Student: The target is a Vps16_C domain-containing protein from Schistosoma.

Target sequence: MYRACLFTANIARKSLLSESSVNQPAEDNYLSVIKLVATNLLSNGKINDGIGLLCLIGLQVDACRYLESFDRWDRSVWLAKCTLSIEEHDKVMRRWASYLASSQVNRKDLAILIYVYLEDHSNVLKLLFNLKQYQLAARYLEACRELSLLNTTKETGKYFVFFVLINWDYYYSLSYRDFV

Starting minibinder: MSELMREIYDFFKENAGEEFAENYYNMLPDEDEESFMKKSRLLVFLYNEEYAEELFDKYDKMS

Predicted structure:
Amino acid sequence: MYRACLFTANIARKSLLSESSVNQPAEDNYLSVIKLVATNLLSNGKINDGIGLLCLIGLQVDACRYLESFDRWDRSVWLAKCTLSIEEHDKVMRRWASYLASSQVNRKDLAILIYVYLEDHSNVLKLLFNLKQYQLAARYLEACRELSLLNTTKETGKYFVFFVLINWDYYYSLSYRDFV
Amino acid sequence: MSELMREIYDFFKENAGEEFAENYYNMLPDEDEESFMKKSRLLVFLYNEEYAEELFDKYDKMS
């Protein structure tokens, strides 16, 4: 079905462009019609057909946003990884992490998984601090130091200073253990 | 590698839940070995520091 949709849309596009190459409004109408049909398919629960149609006309970024609005993050991430740049895939992943970390969804554990995947240690620490999980933040910093993963940045440095001030006994204990 | 990945998956399934373990399994195995190891170590360490040290020390000695 997806392949048949691709062939049909390619034929229609080529026919339209070949007849109306000097008429840009006709091309805009063609793309607007295809997008409208895809949106109707999505609204009727025919997700694969609608997404396939959007991909055919090069609207993969829009297809990802529609998949996200239908709570199909798994498919949006897959589509972005397979058909879009690394930067666009990162944007999808960051939207997913933000959605998961929101107070409505409150799956900050899954958001941390995504940020570790992205190597965004600052956002991991930010989430742990917002959760008041200062012991875990210290453990995460220690692990990052052992793996030589931290570039000394102003942003991670501020969380380090703040953590030390709040959890002096724990951090002091870790420092002593590391030197013994 | 596949033995280590299964052990970590089972750990997350028991300690973080099935959804977390499934997402871990789907995201990290596509990484190269170096990236997989550092990210996996960070995640396991967040849940159990002693287990993380024992598990990854064992793997390091086997390599």

Tutor: All structures and binding effects here are computed predictions, not measurements.

Student: What does the binder change K39R do to target engagement?

Tutor: Engagement is probably much weaker. K39, in the binder's third helix, lies against target V116 and Y117, hydrogen-bonds to Y117's backbone and forms a salt bridge with target E119. Arginine keeps the charge but loses both polar links, suggesting that its broader tip fits poorly.

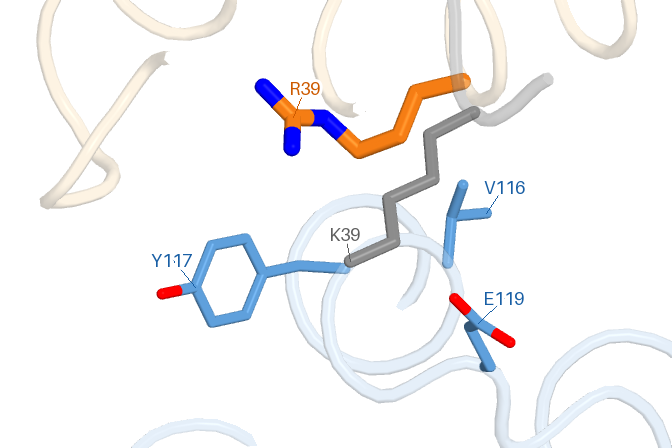
K39R beside target V116, Y117 and E119, with the old side chain gray, the new one orange and target residues blue. Each close-up shows one of several predicted models, with close polar atoms joined by dashes; only those that persist from model to model count as bonds in the text.

Student: How does predicted affinity respond to M27V?

Tutor: It falls sharply. M27, in the binder's second helix, reaches target M93, L113, I114 and Y117. Valine may be too short for that hydrophobic patch, though this variant has no reliable placement to inspect.

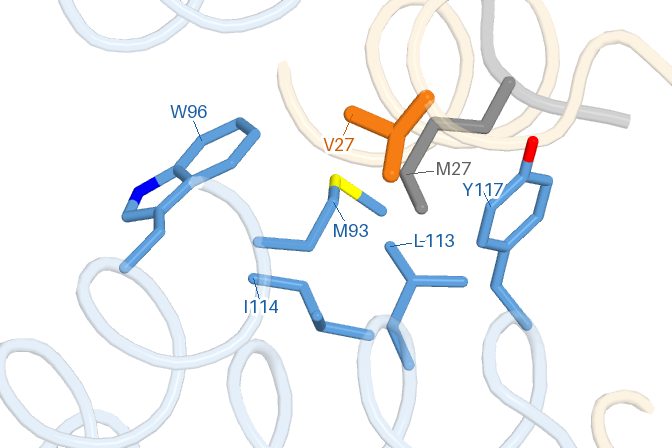
M27V with target M93, W96, L113, I114 and Y117.

Student: Do E19D, F20D and S35N together make a better, worse or equivalent binder?

Tutor: A much worse one, by prediction. Binder E19 pairs with target R107, and binder F20 rests on target D109, L110 and L113. The variant docks differently: D19 has no stable partner, D20 meets target F163, and N35, replacing a serine that grazed target E119, hydrogen-bonds to R107. Putting charge on a hydrophobic patch is a plausible cause, but it isn't isolated.

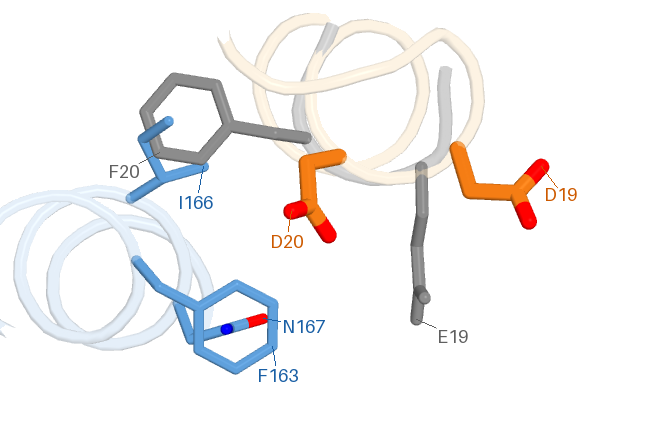
F20D and E19D near target F163, I166 and N167, with the old binder laid onto the new pose.

Student: Would the R41K variant outcompete the current lead?

Tutor: Plausibly not; they look evenly matched. Either side chain leans on target L147 from the third helix, so arginine's particular tip seems unnecessary. The starting design remains the current lead.

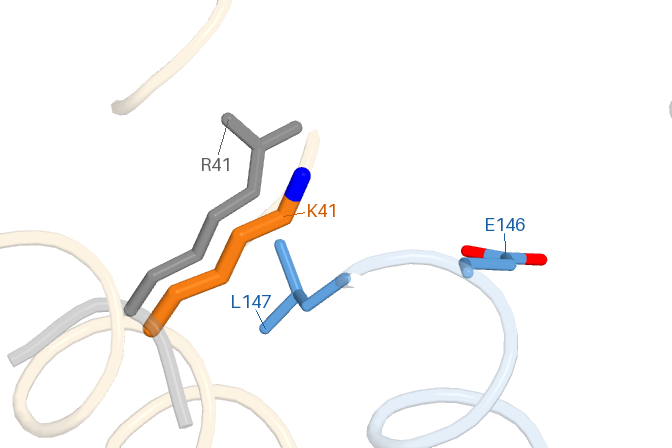
R41K beside target E146 and L147.

Student: Does combining K39V, L42P and L46F compromise binding?

Tutor: Yes, predicted binding is badly compromised, and no dependable pose emerges. Binder L42 normally nestles among target Y140, A143, C144, L147 and L149, while binder L46 touches Y140. Proline could disrupt their helix, and valine cannot make K39's salt bridge, but the three effects can't be separated.

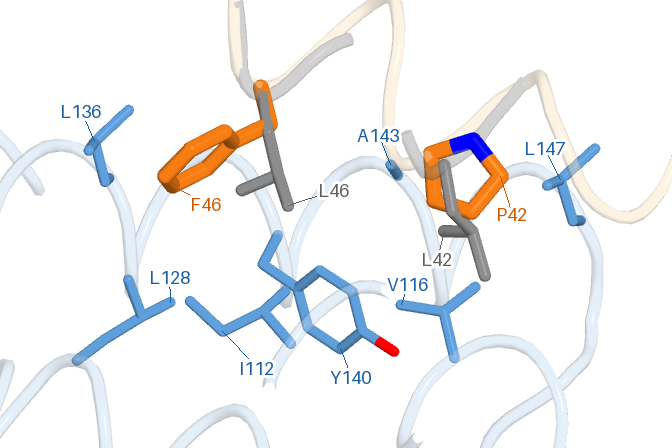
L42P and L46F laid onto the earlier design's pose, near target V116, L128, Y140 and A143.

Student: Is the M27H variant likely to gain or lose affinity?

Tutor: Likely to lose it. Histidine gives up methionine's contacts with target M93, L113, I114 and Y117, and touches W96 instead. A rigid, polar ring seems less suited to this patch than a flexible hydrophobic chain.

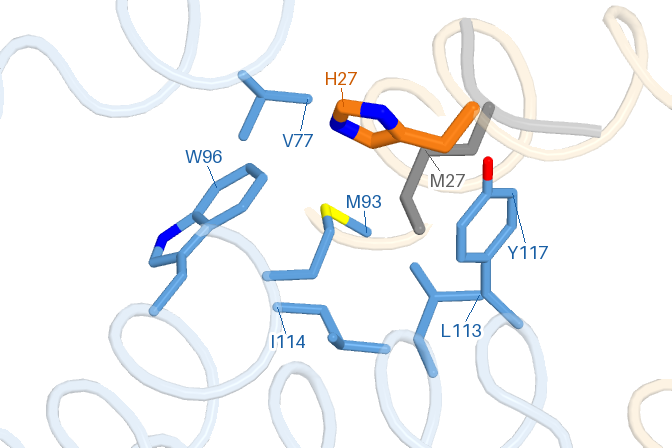
M27H among target M93, W96, L113, I114 and Y117.

Student: What consequence should I expect from L46V?

Tutor: Probably weaker engagement. Valine still touches target Y140 and adds R139, but the binder shifts. Its E19 and F20 leave target L110, while its M27 moves onto W96 and L110. The shorter side chain may seat the third helix differently.

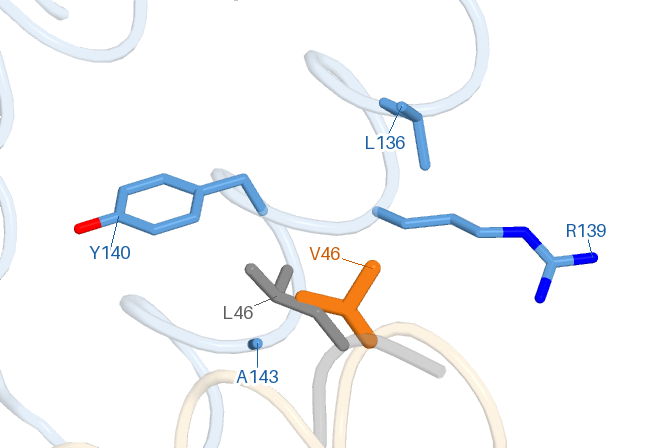
L46V near target L136, R139, Y140 and A143, with the old binder laid onto the new pose.

Student: Describe predicted affinity after N23I.

Tutor: It rises. In the second helix, asparagine touches only target L110, whereas isoleucine reaches W96, L110 and L113. Binder Y24 also gains L113, although binder M27 loses I114. A nonpolar side chain appears to cover this greasy surface better than an amide. This variant becomes the current lead.

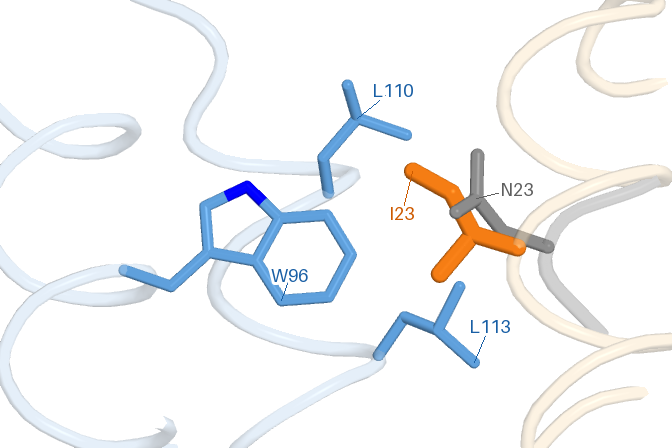
N23I with target W96, L110 and L113.

Student: How would you rate E19P: better, worse or equivalent?

Tutor: Much worse, as modelled. Proline loses the salt bridge to target R107 and only brushes L110. Binder Y24 also leaves target L113, and binder E31 loses its hydrogen bond to target Y117. Both the missing charge and proline's strain on a helix could contribute.

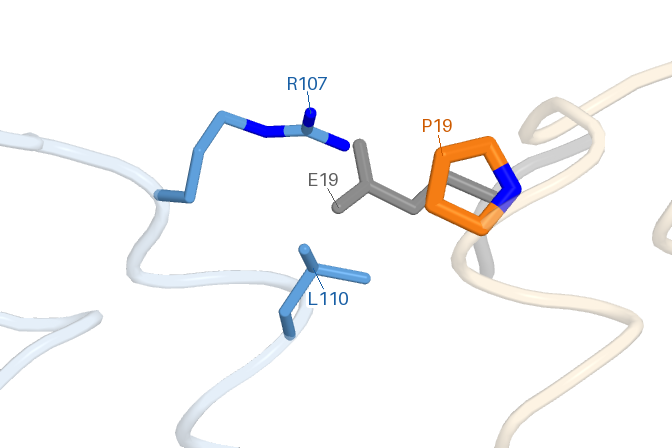
E19P beside target R107 and L110.

Student: Would a variant with F20L, E31Q and R41Q beat the current lead?

Tutor: No, it would plausibly lose by a wide margin. Binder L20 keeps target L110 and L113 but drops D109. Q31, in a binder loop, still touches target Y117 without the hydrogen bond, and binder Q41 retains target L147. These modest losses don't fully explain so large a fall.

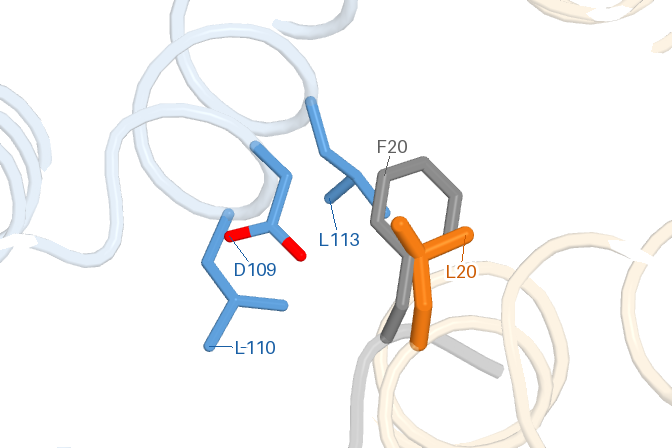
F20L with target D109, L110 and L113.

Student: Tell me whether I8V, M27L and F45L together harm binding.

Tutor: They don't; they are predicted to strengthen it. Binder position 27 keeps target Y117 and trades L113 for M93. Position 45 lies against target R139 either way, and position 8, in the first helix, has no consistent target contact. Leucine may suit the patch at 27, but no single change can take the credit. All three carry forward in the current lead, even though binder E31 loses its hydrogen bond to Y117.

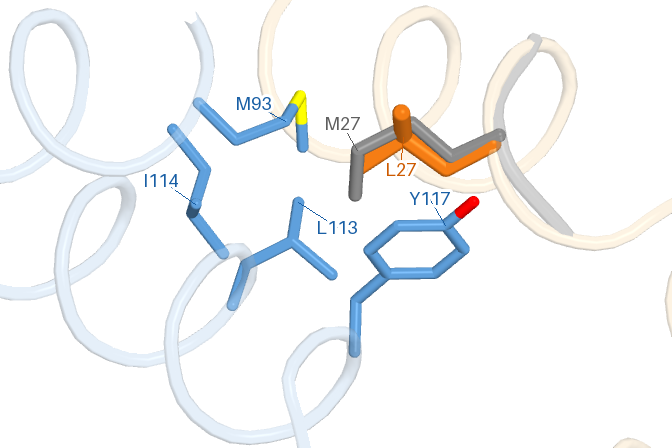
M27L among target M93, L113, I114 and Y117.

Student: Should affinity go up or down with L27V, K39R and Y47L?

Tutor: It is likely to go down. Binder V27 leaves target M93, keeps Y117 and picks up V77, K81 and H89. Binder R39 only skims target V116, losing lysine's polar links, and the binder's E19 separates from target R107. Position 47 stays marginal. The new contacts apparently don't compensate, consistent with L27V's valine and K39R each faring poorly alone earlier.

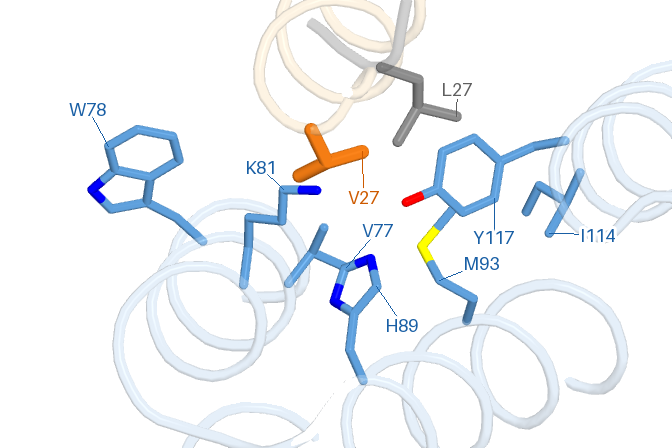
L27V near target V77, K81, H89, M93 and Y117.

Student: Predict how E19Q, L46F and Y47H affect engagement.

Tutor: It probably weakens. Binder Q19 holds target R107 by a hydrogen bond instead of a salt bridge. Binder F46 adds target I112 to leucine's L128, L136 and Y140, while H47 loses tyrosine's faint touch on target D109. Binder R41 even gains a salt bridge with target E146. The lost charge at 19 or crowding at 46 might outweigh those additions.

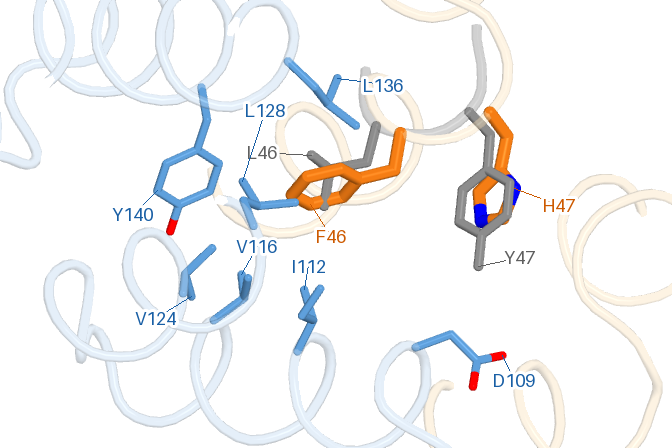
L46F and Y47H near target D109, I112, L128, L136 and Y140.

Student: What happens to predicted affinity with K39G, R41N and E49D?

Tutor: It drops steeply, with no trustworthy pose. Glycine removes the side chain that pairs with target E119 and may loosen the helix. The other changes shorten binder R41, which meets target L147, and binder E49, which forms a salt bridge with target R139 from the fourth helix. Losing K39 is a reasonable suspect, though not isolated here.

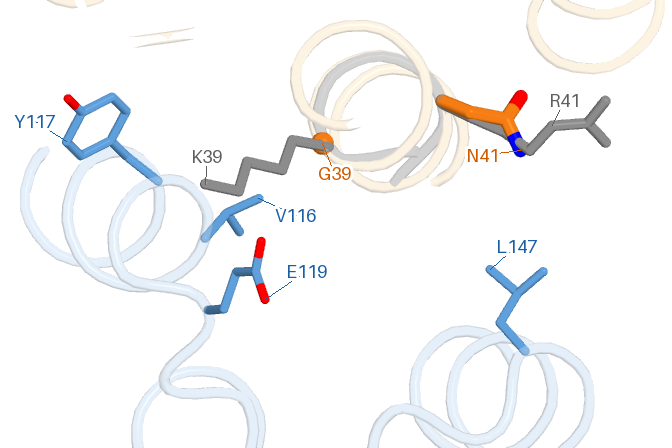
K39G and R41N with target V116, Y117, E119 and L147.

Student: Is the variant with Y24F, K38M and E49R better, worse or equivalent?

Tutor: A worse binder, by prediction. Binder F24 keeps target L113. Binder M38 retains target L149 and meets E119, but loses lysine's contact with L147, including a backbone hydrogen bond. Binder R49 puts a positive charge beside target R139, replacing attraction with likely repulsion. Either polar loss could matter.

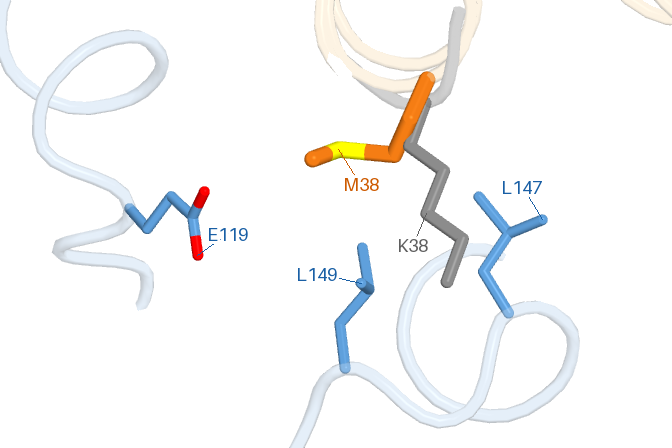
K38M beside target E119, L147 and L149.

Student: Which design comes out best overall?

Tutor: The one carrying I8V, N23I, M27L and F45L. It has a confidently modelled interface and is predicted to bind far better than the start.

Final sequence: MSELMREVYDFFKENAGEEFAEIYYNLLPDEDEESFMKKSRLLVLLYNEEYAEELFDKYDKMS

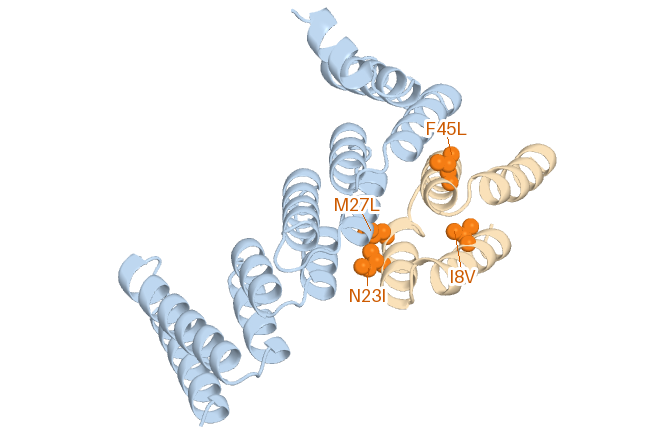
The final complex, with the target pale blue, the binder pale orange and side chains that differ from the start as orange spheres.

Student: So what does this target want from a binder?

Tutor: The predictions favor two hydrophobic helix faces with charged partners around them. In the second helix, F20, I23 and leucine or methionine at 27 cover target M93, W96, L110, L113 and Y117. In the third, L42, L43 and L46 meet target V116, L128, L136, Y140 and their neighbors, though L43 is never varied.

They also favor lysine at binder 39 for target E119 and the Y117 backbone, and arginine or lysine at 41. With less direct support, they favor glutamates at 19 and 49 for target R107 and R139, and lysine at 38 for the L147 backbone. They disfavor arginine at 39, valine or histidine at 27, valine at 46 and proline at 19. Proline at 42, aspartate at 20 and arginine at 49 also look risky, although each appears only alongside other changes.